# Design review: a minibinder against a deazaflavin-dependent oxidoreductase

The target is a nitroreductase family deazaflavin-dependent oxidoreductase from Actinomycetota, possibly a single domain of it. Its site comprises a largely hydrophobic helical face, a patch of strands and the neighbouring loops.

Target sequence: MAQGLSLHPAFQRVGPAVVPKLDKTLHKVSGGRVMIGQMMLPMVMLEHTGAKSGLARRTPLATMPDGDGFWLVGSNYGRHDHPAWTANLLAHPDVAVVHHGKRQELRARLVDGAERDAIWPKLTAFWPGYAEYQKMNEPGSEHGRVLRVFRLDPRPA

Starting binder: MTEEERRIAAILEKALKDDDFLIYVASKYGAPGGLDVEEIKKALRELSLAERYVVYLKFRASR

Structure prediction before any mutation:
Amino acid sequence: MAQGLSLHPAFQRVGPAVVPKLDKTLHKVSGGRVMIGQMMLPMVMLEHTGAKSGLARRTPLATMPDGDGFWLVGSNYGRHDHPAWTANLLAHPDVAVVHHGKRQELRARLVDGAERDAIWPKLTAFWPGYAEYQKMNEPGSEHGRVLRVFRLDPRPA
Amino acid sequence: MTEEERRIAAILEKALKDDDFLIYVASKYGAPGGLDVEEIKKALRELSLAERYVVYLKFRASR
């Protein structure tokens, strides 16, 4: 059943075209933030609170796990604005992640200055794409800014 | 809608509640800025039943 794309006649003609169509619809609903290509990084489901709305939000994100915590990077595909979830974490730092089916309550902390300088090489070694997105936001361009880096650590129950 | 199509629709509704499936969709399309789950669902709803089932079968094959 799960392996049979052509098992049902209604589905026989859609298989080759579905990936380009999903790409187009994700591109449209994201306002151009979607890239083609599967990321090979660990993923979490981030549970966070809208900065202005106060509404519960759920966002799948790539992460670098590290000890009992996680690192998140707010890249936005070279776009000038920060991802909305980064503003949410600044406003509402008590969050949760689901990782390997386990929900963990965490506190987000924006990492800047010397601490950011210390972790940035490890993040870019972990995934060189962070360096590419940082170059797209180079200081001196009209859109230049430093990508936000968050450390998520366990919080007391 | 046929019985098979109804069964597939039920599978897909369950998949929209499955964090692993939603993560698969997000990771497949490389969204490092993050798409909210509602944005992902909106994009999937623009696909036909058959197209959504193909995405689901690719997810199952990736496991």

Binder helices 2 and 3 touch both the strands and the helical face, the loop between them reaches target Y77, and helix 4 lies along target F11 to L22. All structures and shifts in binding here are computed by a model, not measured. Each mutant is made from the parent, the best design at that point, and compared with it.

## The central loop and its flanking helices

D19W+P32M+E46Y gives a large predicted loss. In the parent, binder D19 forms a salt bridge with target R58, binder P32 sits against target M39, Y77 and W127, and binder E46 touches target T25. Tryptophan cannot keep the salt bridge, but the mutant has no reliable placement, so the cause stays open.

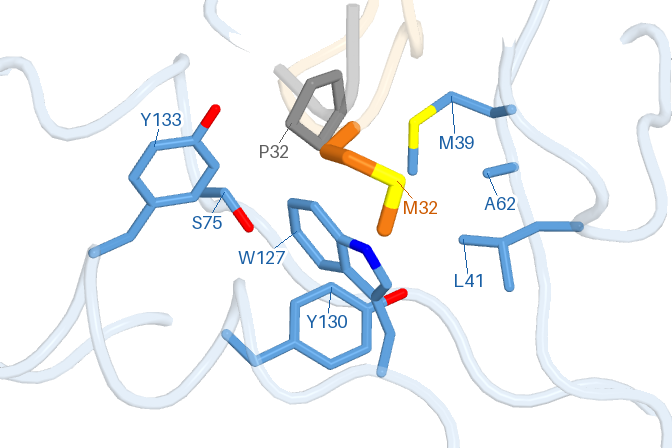
P32M near target M39, W127 and Y133, with the old side chain gray, the new one orange and target residues blue. The close-ups each come from a single predicted structure, whose polar contacts are dashed; some don't hold up in repeat predictions, and the text doesn't count them.

L35T+K58Q ranks better and becomes the parent. Binder T35 gives up leucine's packing on target S30 and V34 and only grazes L26, T59 and P60, while binder Q58 keeps little contact with target V19. Elsewhere, binder Y29 reaches target V19 and binder D36 hydrogen-bonds to target T59, so the benefit may come through these neighbours.

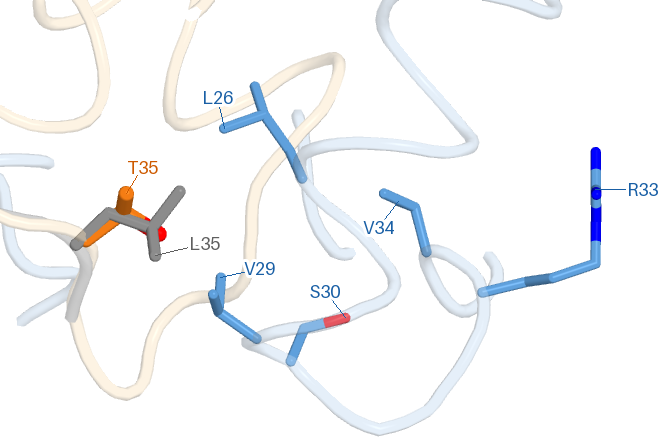
L35T beside target L26, S30 and V34.

With Y29L+G33Y, predicted binding is reduced, and the binder's position is uncertain. The parent's Y29 covers target V19, L22, D23 and L26, and its G33 backbone bonds to target Y77 and W85. Leucine may cover less of that helix, or tyrosine may crowd the loop.

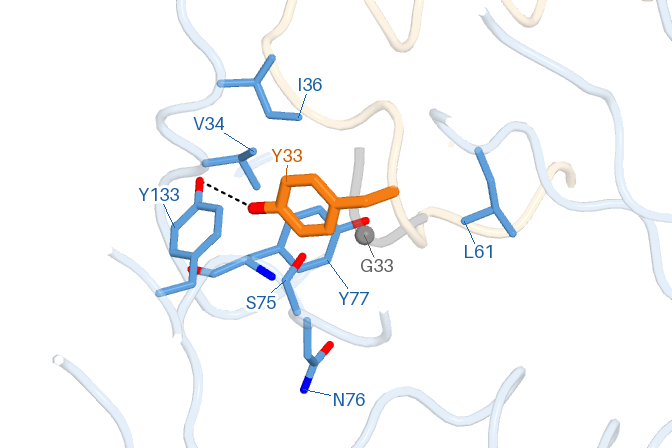
G33Y among target S75, N76 and Y77.

K28R+P32G is a predicted gain, and both changes carry forward. The binder shifts, and its residue 28 trades packing on target M39 for a hydrogen bond to the target P16 backbone. Binder G32 loses proline's contacts with target Q38, Y77 and W127 but pairs backbone to backbone with target A62. Glycine's flexibility and free amide may permit this pairing, though neither change is tested alone.

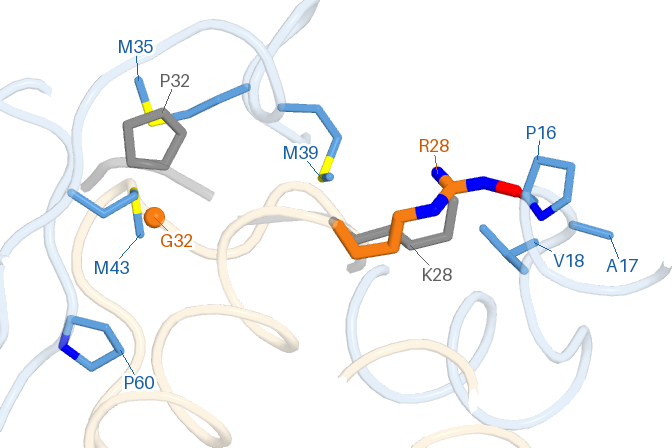
P32G and K28R with target P16, M39, M43 and P60.

## Helices 2 and 3 along the hydrophobic surface

S27I+L47Q ranks worse. Binder I27 keeps target M43 and adds M39, while binder Q47, just past helix 3, still lies on target K21 and L22. A polar amide may suit that spot less than leucine does, and binder I23 also loses target V44.

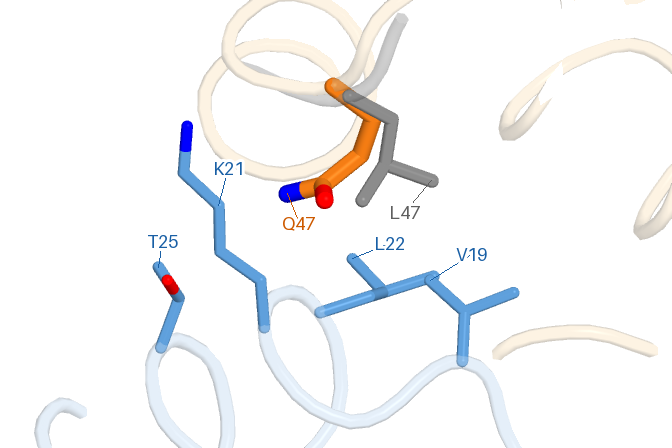
L47Q next to target K21 and L22.

Predicted binding is greatly reduced by S27Y+A43L. Binder Y27 adds hydrogen bonds to the backbone of target M39 and M40, but binder L43 only brushes target T25 and V29, where alanine rests on T25 and L26. The binder moves and its R28 releases target P16, suggesting that the added bulk does not fit.

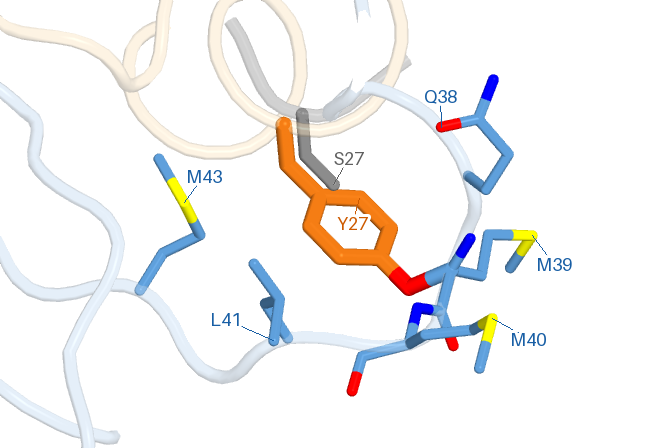
S27Y beside target M39, M40 and M43.

R28K+T35V+V37A is predicted to be harmful. Binder K28 loses the bond to target P16, and binder V35 exchanges a hydrogen bond to target Y77 for packing on V29, S30 and Y77. Binder A37, early in helix 3, keeps its backbone bond to target R58 but leaves M45. The new hydrophobic contacts may not repay the lost polar ones.

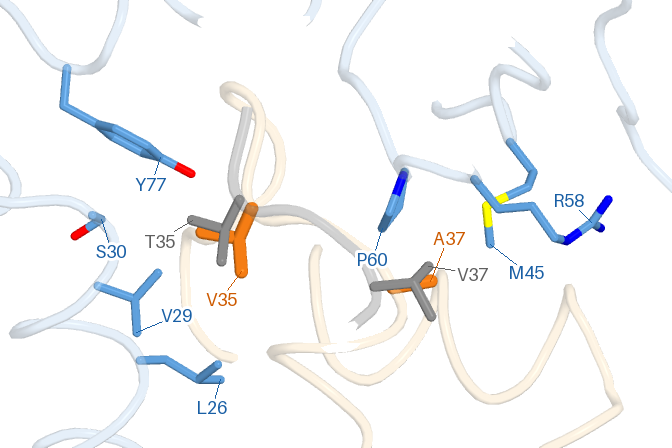
T35V and V37A with target V29, M45, R58 and Y77.

## The loop and the target's strands

G32S+Q58R brings a predicted loss. Binder S32 keeps the bond to target A62 and adds contact with M43. In helix 4, binder R58 bonds only to the backbone of target G15, where glutamine also reaches V14 and A17. Binder R28 and Y29 lose their bonds to the target backbone too, so the cost may lie along the helical face.

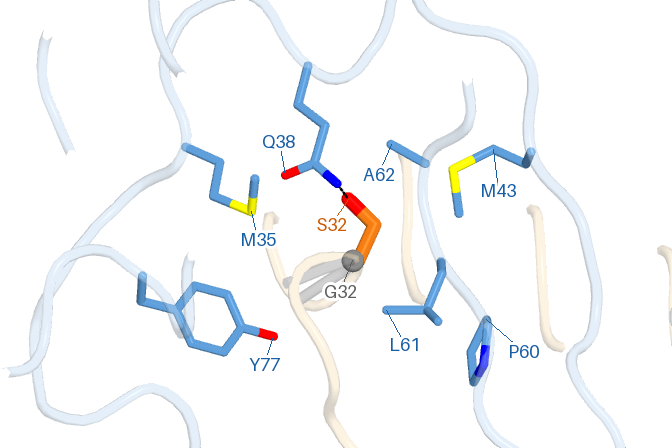
G32S near target M43 and A62.

R28K+G32E ranks far worse. Binder K28 drops the bond to target P16 and scarcely meets Q38. Binder E32 holds target A62 and gains Y77, but the binder shifts and its I23 leaves target V44. Making room for glutamate may disturb the wider fit.

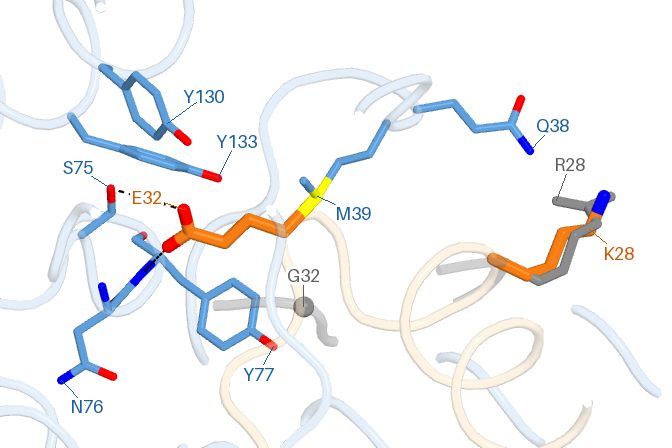
G32E and R28K with target Q38, N76 and Y77.

A large predicted loss follows G30I+G33M+D36I, and the model cannot place the mutant with confidence. In the parent, binder G30 skims target V34, Q38 and Y77, while binder G33 and D36 bond to target Y77 and T59 respectively. These bulky hydrophobic residues probably restrict the loop, and they remove its carboxylate.

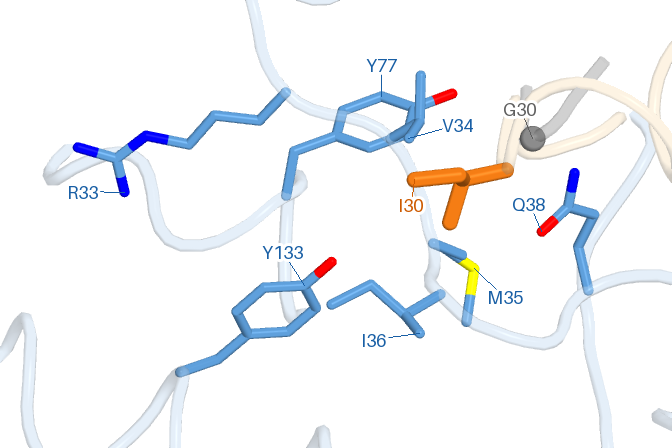
G30I laid onto the parent's pose, near target V34, Q38 and Y77.

G32S+T35L is predicted to be very harmful. Binder S32 again keeps target A62 and touches M43, while binder L35 swaps the hydrogen bond to target Y77 for contact with S30. Both hydrophobic replacements of T35 lose this bond, which suggests that the hydroxyl matters, although neither is isolated.

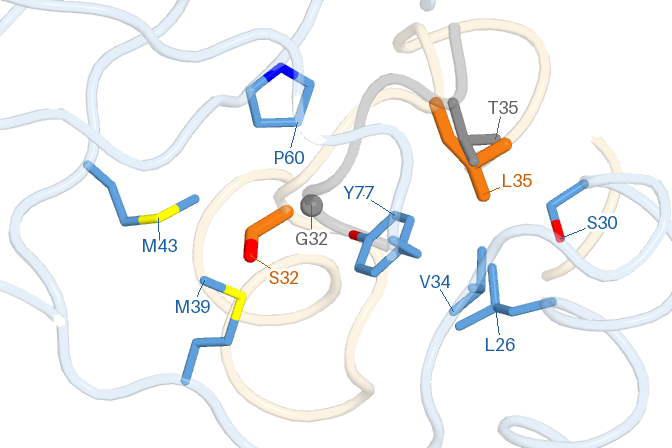
G32S and T35L with target S30, M43 and Y77.

For D19N+V37R, predicted binding is sharply reduced, with no dependable structure. The parent's D19 and V37 both touch target M45 and hold target R58, by salt bridge and backbone bond respectively. Removing the acid and adding a positive charge near that arginine plausibly outweighs any relief of repulsion from target E47.

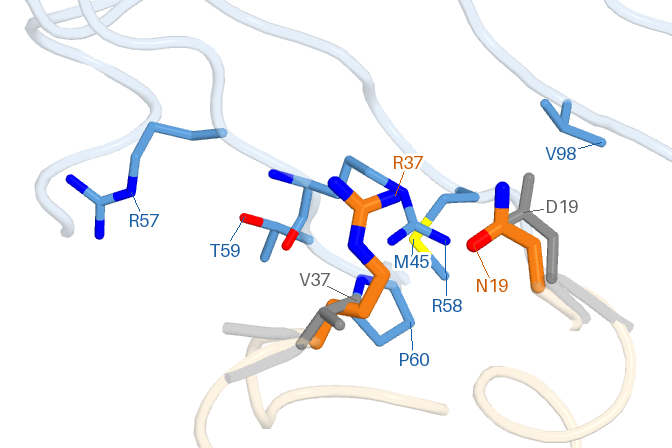
V37R and D19N laid onto the parent's pose, beside target M45, R58 and V98.

G33D+V37A+E39V improves predicted binding and becomes the parent. Binder D33 keeps the backbone bond to target Y77 and adds hydrogen bonds to target S75 and the backbone of N76 and Y77, a good setting for a carboxylate. Binder A37 retains target M45 and R58, and binder V39 extends from target V29 to S30. The binder resettles, losing its bond to target P16. The aspartate's network is the likeliest source of the gain, but the changes are not separated.

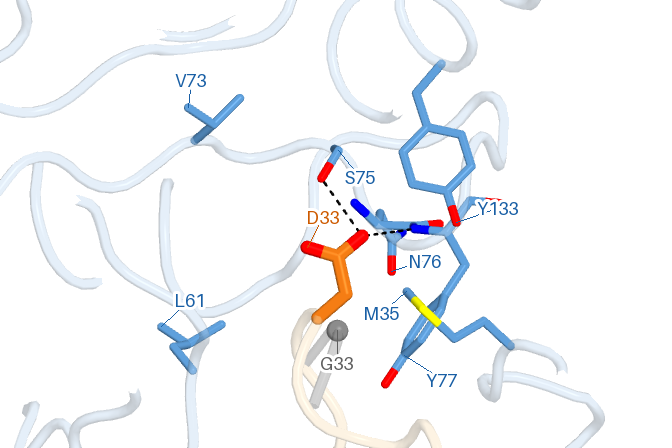
G33D with target S75, N76 and Y77.

## The target's helical face and the loop's edges

G30Y+A43V ranks far below the parent. Binder Y30 loses glycine's backbone pairing with target M35 and meets S30 and Y77 instead. Binder V43 keeps target V29 but loses T25 and L26. The binder shifts and its Y29 comes off target V19 and L22, as though the larger residues push it aside.

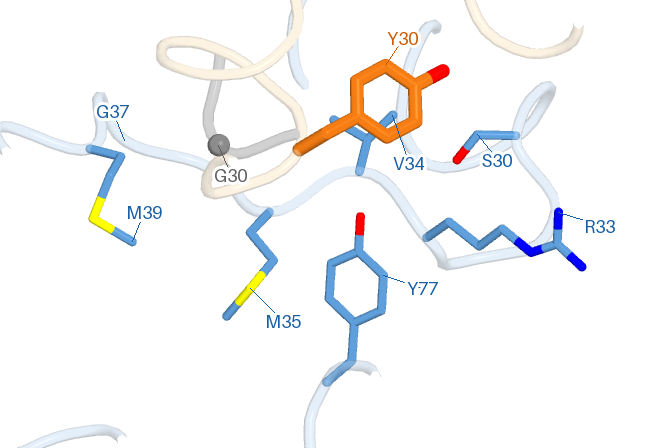
G30Y near target S30, M35 and Y77.

A26M+Y29W produces a large predicted loss and no trustworthy complex. In the parent, binder A26 rests on target P60 and binder Y29 on target V19, L22 and L26. Enlarging both may overfill the space under helix 2.

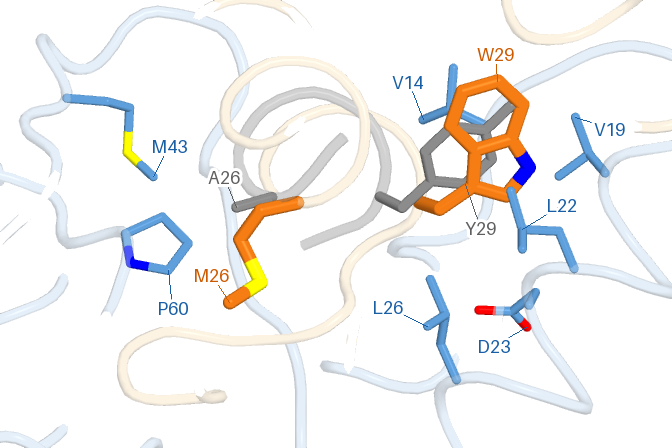
Y29W and A26M with target V19, L22, L26 and P60.

Y29I+G34D is predicted to be strongly harmful. Binder I29 keeps target L26 and reaches H27 but leaves V19 and L22. Binder D34 bonds to the backbone of target A84 and W85, where glycine makes only glancing contacts. Binder S27 and A31 lose their bonds to target M39 and Y77, so the new contacts seem to come at the expense of the existing fit.

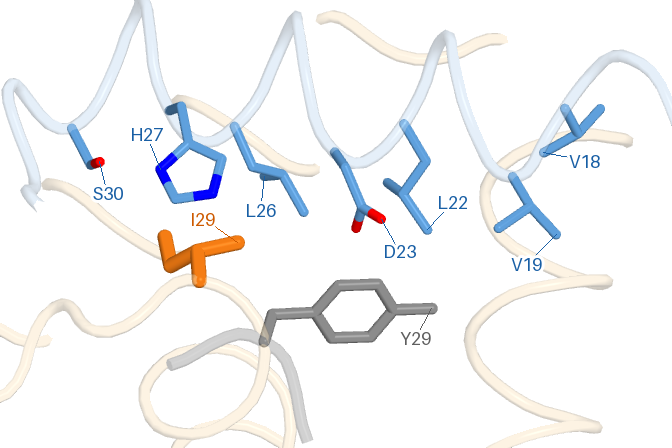
Y29I along target V19, L22, L26 and H27.

A26V+G34Q+E51I ranks much worse, and its placement is unresolved. The parent's E51 lies on target V14 and V18 and forms a salt bridge with target K21, which isoleucine cannot do. Extra bulk at binder positions 26 and 34, both near target P60, may also contribute.

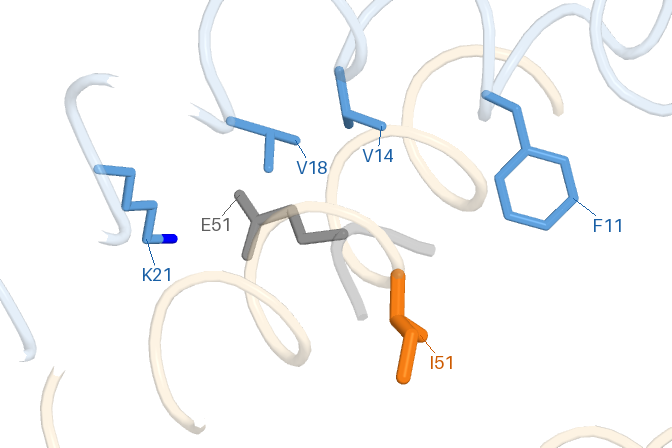
E51I laid onto the parent's pose, beside target V14, V18 and K21.

## The whole interface

The best design is the starting binder with K28R+P32G+G33D+L35T+V37A+E39V+K58Q. It ranks far better than the start, and its interface is predicted with confidence.

Final binder: MTEEERRIAAILEKALKDDDFLIYVASRYGAGDGTDAEVIKKALRELSLAERYVVYLQFRASR

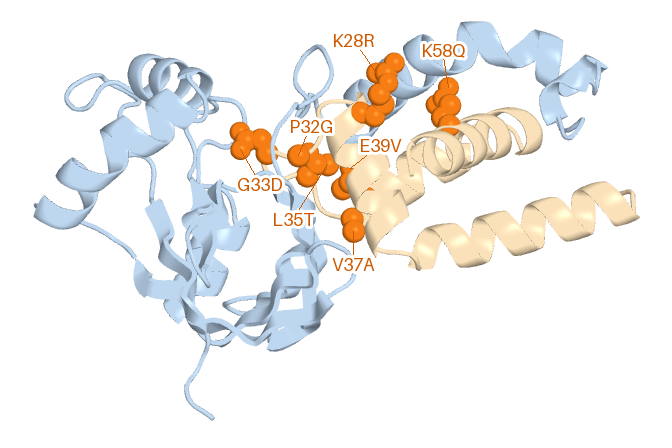
The final complex, with the target pale blue, the binder pale orange and side chains that differ from the start as orange spheres.

The predictions favor a binder loop of small and polar residues that hydrogen-bond to the target. Binder G30 and G32 pair with the backbone of target M35 and A62, binder D33 engages target S75 to Y77, and binder T35 and D36 bond to target Y77 and T59.

Around the loop, they favor keeping binder Y29 on target V19, L22 and L26, with alanine at binder positions 26 and 43. Hydrophobic binder I23 covers target M43 to M45, and binder L47 lies on target K21 and L22. Binder acids D19 and E51 pair with target R58 and K21. Binder R28 and Q58 arrive in improved mutants, but the final contacts do little to explain them.

The predictions disfavor mutants that enlarge binder residues 26, 27, 30, 32, 34 or 43, replace Y29, make position 35 hydrophobic or remove either salt bridge, even when new contacts appear. Every mutant combines changes, so each preference at a single position remains an inference.